Designing a minibinder against the sigma factor SigD

The target was the ECF RNA polymerase sigma factor SigD.

Target sequence: MSTSDSDDIERWLALAASGDTAAWQEVVGRYRERLRRMVAVRLNPRLLGRFDPSDILQETFLDASVRLQGYLASPKLPFFLWLRYLAAHHLGRIHRDHLGRQKRAASLEVSLDRPDWQAVSSEALAGQLLDAGSRASEHAIRAERKRRLLEALEAMEPLDREILSLRHFEQLTRAESARTLGITEAAAAKRYLRALERLRESLSGLPGGLEGL

Starting binder sequence: SSIFLFLSLLMKQMRKLLRRINKLMKELRRLEDGDDDEKFMEVEDELIEAMTKLAKKYHEFRRGVDENGVEVESNSDLEEIEVIVIIFGVRVQ

Backbone model:
């Protein structure tokens, strides 16, 4: 992202905080698609018939607009990560209210790490990664690739799967991902390499894989 | 005839990017055991750029193949390229 884009967003945020609705719409337009990607991969599939991701986005941006002055007075996160935090909170509430109370997680909200209910869905991530191309002859090949991808993602450590989603699907930078996970940038980079290597090994078909049987 | 030359150029470019990606991943493995975290992150940036370029080239290649009804035989390089595209494909849409 260019420096001029960052300067523009800071101006729009200041104007929006002073009541400029057109400036707020510029902020929404800037971040809506990135936030939608986060919501789409994290909304439990069983709720898609009852909740549209756009409803969660609308609620999130409304909440952010109400809190904007407080955020700007003492920002603890870069702005998009703050939006993402608000979206995660709304997702968590919806999941708790509509999937029943699961066993109480021992984890507390002491960090910006995701709770278990916010973990990226392997099925949603696999579906999004395979959504490119649409040829009839590819349907059977796509089903086999989807199965392999799901197996690789399920075998991966949750944090490795999370860094992959943050970097690729949610398009967070290394620095943003590190902040979200509460780790150093070097650690985020090393986890990302491991995630890429695991996916590549699983999808490439080892000599003893499907082709070797 | 010009479509075959165009697709051949794209394939050559994709193979070059694949070789670069493999080299960068090997370098990252070496750097992971060392203390130079800044160099590690520089090489990671190069890796991400190369993978993104490869995915974009693959989509261009595939569009050309599909629009012109060209049959392309699978080979080990193309299979490796497709794996990377599966991993990075969402970023180029």
């Amino acid at each position: 992202m260019s420096t001029s884009d960052s300067d523009d967003i800071e101006r729009w945020l200041a104007l929006a905080a002073s009541g400029d609705t057109a400036a707020w719409q510029e902020v929404v337009g800037r971040y809506r698609e990135r936030l939608r990607r986060m919501v789409a991969v994290r909304l439990n599939p069983r709720l898609l018939g009852r909740f549209d991701p756009s409803d969660i986005l609308q609620e999130t941006f409304l909440d952010a607009s109400v809190r904007l002055q407080g955020y700007l007075a003492s920002p603890k996160l870069p702005f998009f990560l703050w939006l993402r935090y608000l979206a995660a909170h709304h997702l968590g509430r919806i999941h708790r209210d509509h999937l029943g109370r699961q066993k109480r997680a021992a984890s507390l909200e002491v960090s910006l790490d995701r709770p278990d209910w916010q973990a990226v869905s392997s099925e949603a991530l696999a579906g999004q990664l395979l959504d490119a191309g649409s040829r009839a002859s590819e349907h059977a090949i796509r089903a086999e690739r989807k199965r392999r991808l799901l197996e690789a993602l399920e075998a991966m450590e949750p944090l490795d799967r999370e860094i992959l989603s943050l970097r690729h699907f949610e398009q967070l930078t290394r620095a943003e991902s590190a902040r979200t996970l509460g780790i150093t940038e070097a650690a985020a980079a090393k986890r990302y390499l491991r995630a890429l290597e695991r996916l590549r090994e699983s999808l490439s078909g080892l000599p003893g894989g499907l082709e070797g049987l | 005839s010009s479509i075959f030359l165009f697709l051949s150029l794209l394939m050559k470019q994709m193979r070059k990017l694949l070789r670069r990606i493999n080299k960068l991943m090997k370098e990252l493995r070496r750097l992971e055991d060392g203390d130079d975290d800044e160099k590690f992150m520089e090489v990671e940036d190069e890796l991400i750029e190369a993978m993104t370029k490869l995915a974009k080239k693959y989509h261009e290649f595939r569009r050309g193949v599909d629009e012109n009804g060209v049959e392309v035989e699978s080979n080990s390089d193309l299979e490796e390229i497709e794996v990377i595209v599966i991993i990075f494909g969402v970023r180029v849409q």

All structures and binding effects described here were predicted by computation, and none was measured.

1. With the binder replacements I48→L, I86→E and R91→F, predicted affinity stayed about the same. L48 lay against target Y192, as isoleucine had. E86 kept its predecessor's contacts with target R145 and L203 and added a salt bridge to the arginine. F91 rested on target R167 and H168 but lacked R91's hydrogen bond to the R167 backbone. Gain and loss may have cancelled, and the starting design remained the baseline.

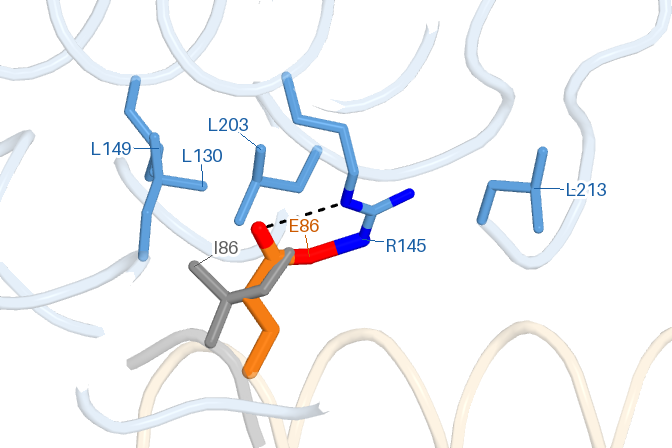
I86→E near target R145, L149 and L203, with the old side chain in gray, the new one in orange and target residues in blue. These views use one predicted model apiece and draw its polar contacts as dashes; some don't hold up in repeat predictions, and the text doesn't count them.

2. E32→Y and F88→M together made predicted binding stronger. In the binder's first helix, E32 had touched target K190; Y32 kept that contact, made a backbone hydrogen bond with it and also reached target R194. An aromatic ring can lie along the aliphatic stems of lysine and arginine, which may have helped. M88 only grazed target H168, where phenylalanine had sat more firmly. Neither replacement was tested alone, and both entered the new baseline.

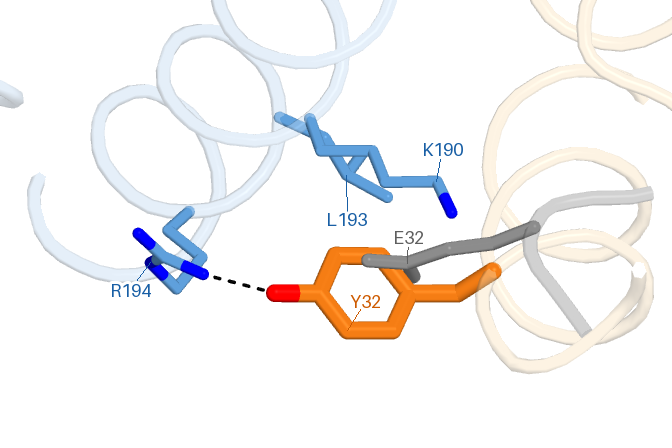
E32→Y beside target K190, L193 and R194.

3. The pair Y32→L and I48→M was predicted to be neutral. L32 gave up the hydrogen bond and the contact with target R194, settling against target K190 and L193. M48 stayed on target Y192 and extended to target R167. Both positions seemed to accept other hydrophobic side chains, and the baseline was kept.

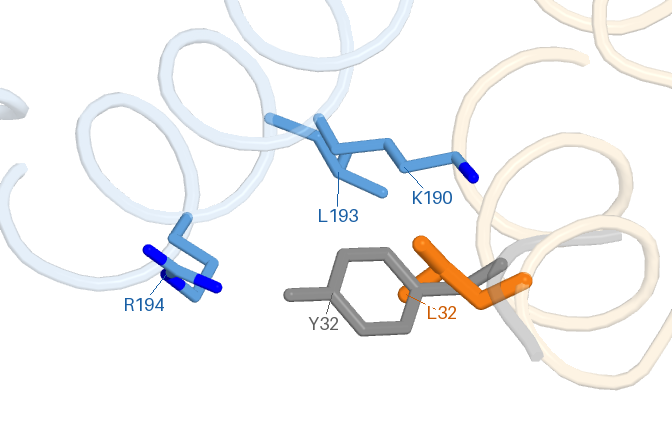
Y32→L with target K190, L193 and R194.

4. A design carrying E80→Q and I87→Y, both in the third helix, was predicted to bind about as well as the baseline. Q80 turned a salt bridge with target R200 into a hydrogen bond. Y87 preserved the backbone hydrogen bond to target H168 and the contact with target L199, while trading target R200 for L196 and further contact with H168. These roughly even exchanges were not carried forward.

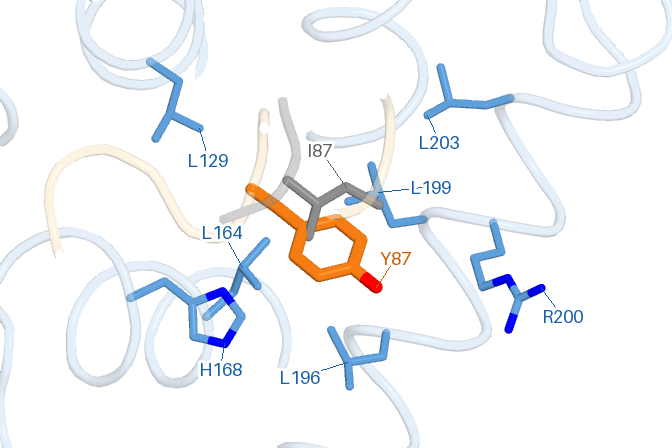
I87→Y among target H168, L196, L199 and R200.

5. Predicted affinity hardly moved with M25→I, R29→L and V90→L. Of methionine's target partners L196, E197 and R200, I25 retained only E197. L29 exchanged a salt bridge to target E197 for nonpolar contact with target L193. In the binder's tail, L90 lost valine's hold on target F169 and Q171. New contacts, including binder I87 with target L196, may have compensated. The baseline stood.

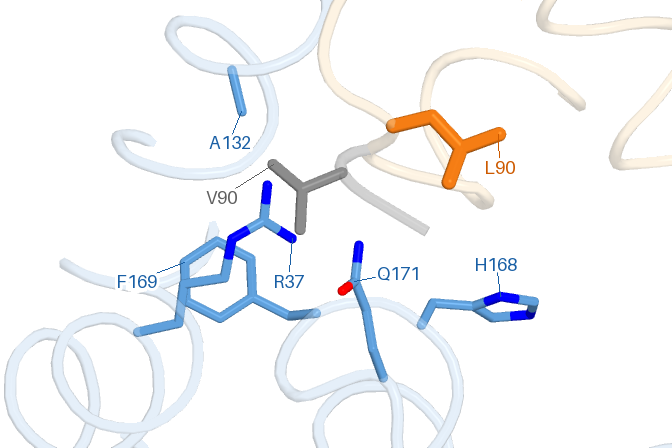
V90→L near target H168, F169 and Q171.

6. N22→H combined with E44→A left predicted binding essentially unchanged. H22 lost asparagine's hydrogen bond to target R200. In the second helix, E44 had formed salt bridges with target R167 and R174 and touched target A189 and Y192, whereas A44 met only target L193. The contacts did not explain why so much could be lost at so little cost. Neither replacement was kept.

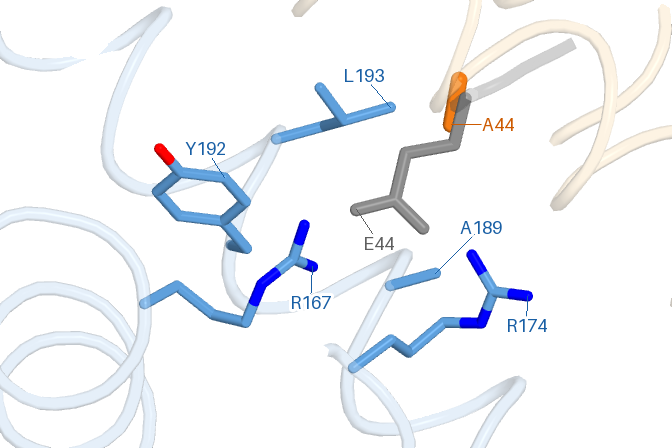
E44→A with target R167, R174, A189, Y192 and L193.

7. When M41→Y, V83→E and G89→F were introduced, predicted affinity rose. The binder shifted its pose. G89, in the tail, had only brushed target L129 and A132, but F89 nestled among target L125, L129, L153, L164, S165, H168, F169 and L199. Burying a ring in this largely hydrophobic pocket was a plausible source of the gain. Y41 kept methionine's contacts with target R174 and E185, added target A186 and A189, and hydrogen-bonded to the A186 backbone. E83 stayed on target L203 and exchanged target R200 for S204. The contributions could not be separated, and all three replacements entered the baseline.

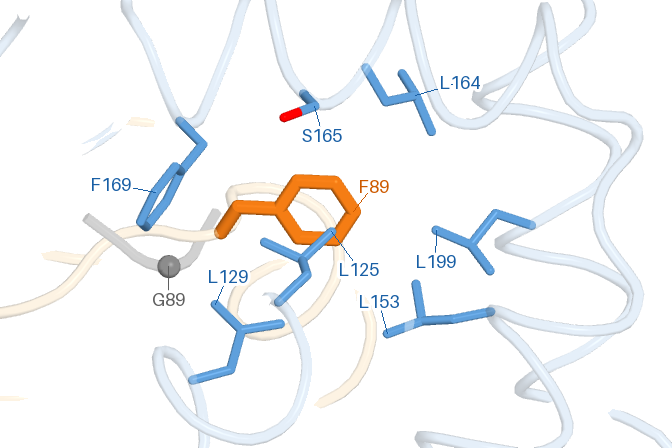
G89→F among target L125, L129, L153, L164, F169 and L199.

8. The combination Y41→N, F89→Y and R91→F was predicted to be deleterious. The pose moved, and the short N41 held only target R174. Y89 lay outside the pocket, against target A132, perhaps because its hydroxyl would be costly to bury among leucines. R91 had hydrogen-bonded to the backbone of target Q128 and touched target L129 and D131; F91 rested on target H168 instead. The baseline was retained.

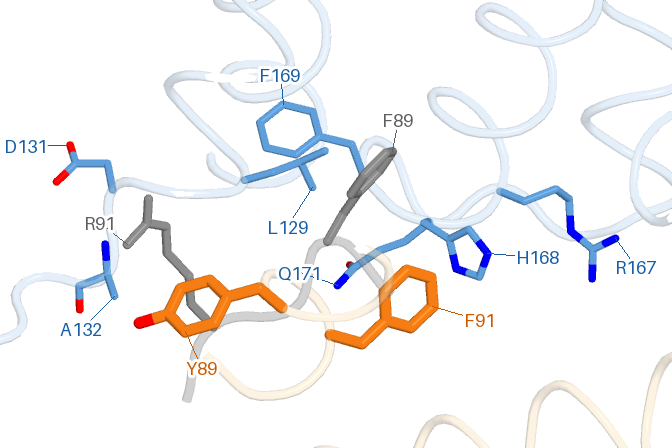
F89→Y and R91→F near target L129, D131, A132 and H168, with the old binder superimposed on the new pose.

9. With R62→N and R91→P, predicted binding was weaker. Binder position 62 had no lasting target contact before or after. P91 lost arginine's hydrogen bond and only skimmed target Q128 and L129, and binder F89 lost touch with target H168. The tail may have loosened, although an indirect effect of N62 was also possible. Both replacements were discarded.

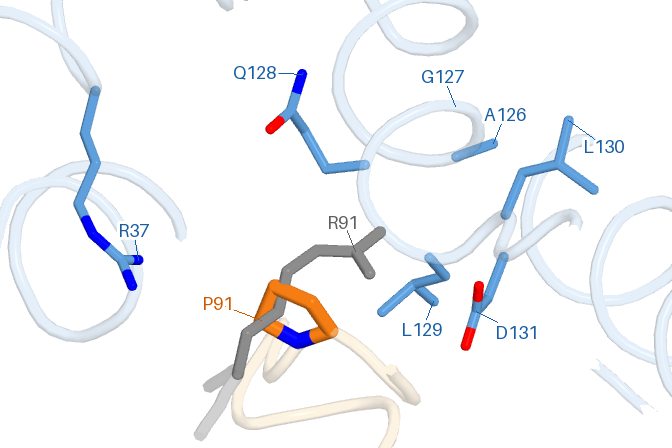
R91→P beside target Q128, L129 and D131.

10. The design with Y41→W, F89→V and R91→I was predicted to bind worse. W41 still touched target R174 and E185, but lost target A189 and the hydrogen bond to target A186. In the altered pose, V89 made no persistent contact, while I91 moved onto target L196 and L199 and made a backbone hydrogen bond with target H168. These smaller branched side chains apparently could not stand in for the buried ring. The baseline did not change.

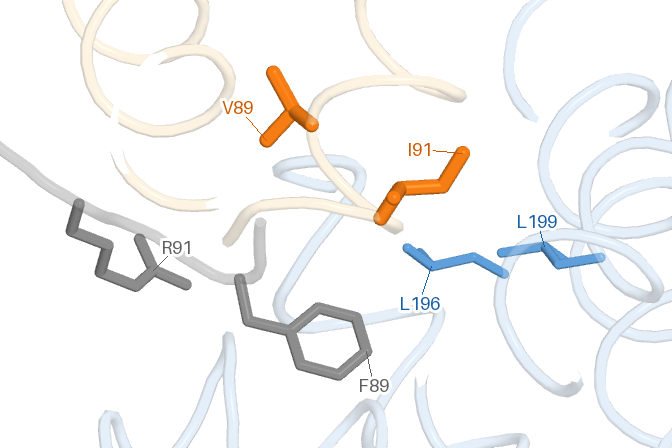
R91→I and F89→V with target L196 and L199, the old binder overlaid on the new pose.

11. Under Y41→W, L47→G and R91→I, predicted affinity fell sharply. The pose again moved, with W41 on target R174 and E185 and I91 on target L196 and L199. L47 had only grazed target L196, so the loss of that contact in G47 explained little. Glycine favors helices poorly and leaves a gap where leucine stood, so it may have destabilized the binder's second helix. The comparison with design 10 did not isolate this effect, because position 89 differed too. The baseline was kept.

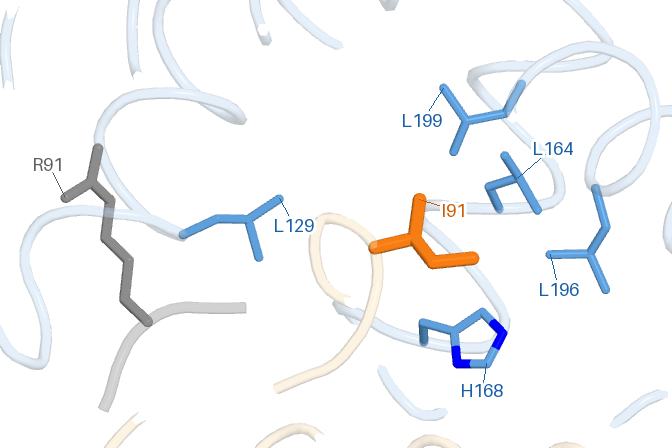
R91→I near target H168, L196 and L199, with the old binder placed on the new pose.

12. D45→Y, E83→I and M88→S were together predicted to be neutral. Y45 gave up aspartate's salt bridge to target R174 and found no stable partner. I83 kept target L203 and S204 and added target R200, while the small S88 made only slight contact with target H168. Better packing at position 83 may have offset the losses. None of these replacements was adopted.

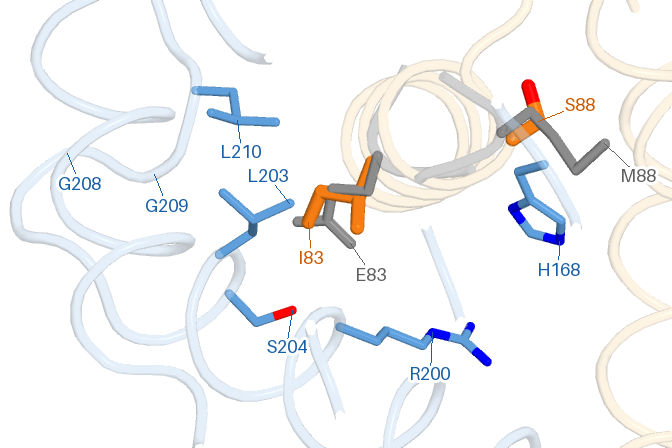
E83→I and M88→S with target H168, R200, L203 and S204.

13. Predicted binding was about level after V85→A and R91→P. Binder position 85 had no sustained target contact with either residue, and P91 lost arginine's contacts with target Q128, L129 and D131. Those contacts therefore seemed dispensable here. The weaker prediction for design 9 could not be blamed on proline alone, and may have involved N62 or the combination. The baseline remained.

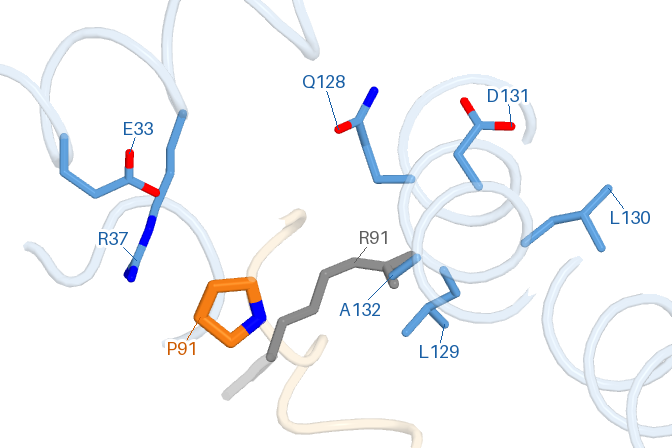
R91→P near target Q128, L129, D131 and A132.

14. Y41→E paired with E82→N lowered predicted affinity. E41 kept contact with target R174 and the hydrogen bond to the backbone of target A186, but lost tyrosine's broader packing and brought a negative charge close to target E185. N82 touched target L213, where E82 had had no steady partner. The pose shifted, and binder F89 lost target L129 and L199. Repulsion and poorer packing at position 41 were plausible causes, and the baseline was retained.

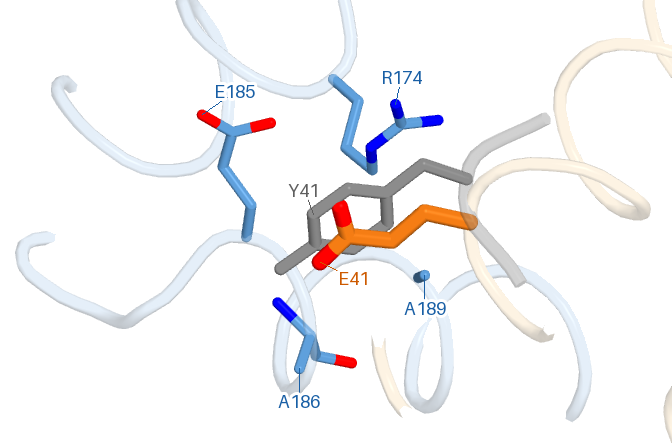
Y41→E beside target R174, E185, A186 and A189.

15. The replacements E80→R and M88→F had little effect on predicted affinity. Reversing the charge at position 80 removed the salt bridge to target R200 and left R80 without a regular partner, while F88 lay on target H168 as methionine had. As in design 4, that salt bridge appeared to matter little. The baseline was unchanged.

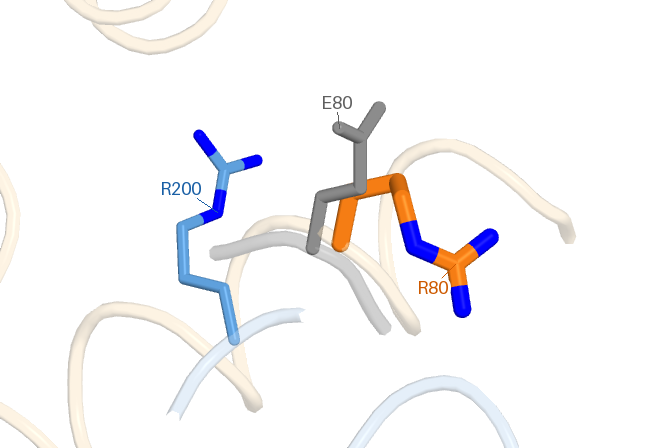
E80→R with target R200.

The best design overall was design 7, which carried E32→Y, M41→Y, V83→E, F88→M and G89→F. It was predicted to bind better than the starting design, with a confidently modelled interface.

Final binder sequence: SSIFLFLSLLMKQMRKLLRRINKLMKELRRLYDGDDDEKFYEVEDELIEAMTKLAKKYHEFRRGVDENGVEVESNSDLEEIEEIVIIMFVRVQ

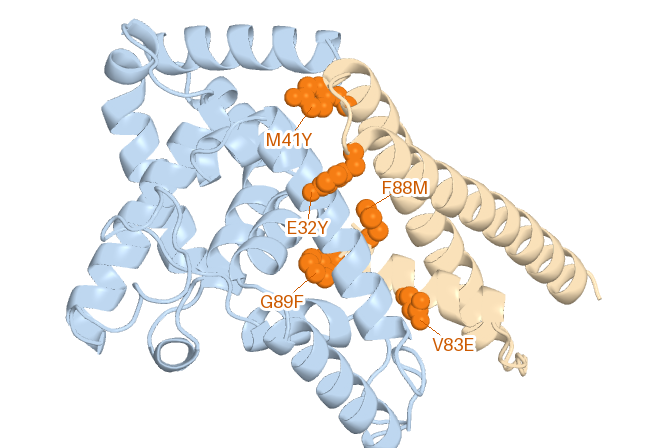
The whole final complex, with the target in pale blue, the binder in pale orange and side chains differing from the start as orange spheres.

For SigD, the predictions favored broad hydrophobic and aromatic packing, though every replacement was judged in combination with others. The leading features were binder F89, in the pocket lined by target L125, L129, L153, L164, F169 and L199, and binder Y41, spanning target R174, E185, A186 and A189. Tyrosine suited binder position 32, against target K190 and R194, with leucine also tolerated. Hydrophobic binder residues F40, I48 and I87 supported the interface at target L193, Y192 and L199, respectively. Binder positions 83 and 88 accepted varied side chains, and salt bridges from positions 29, 44, 45 and 80 could be lost with little predicted cost. The predictions disfavored designs with tyrosine or valine at position 89, with asparagine, tryptophan or glutamate at position 41, or with isoleucine at position 91, and most of all the design that also placed glycine at helical position 47.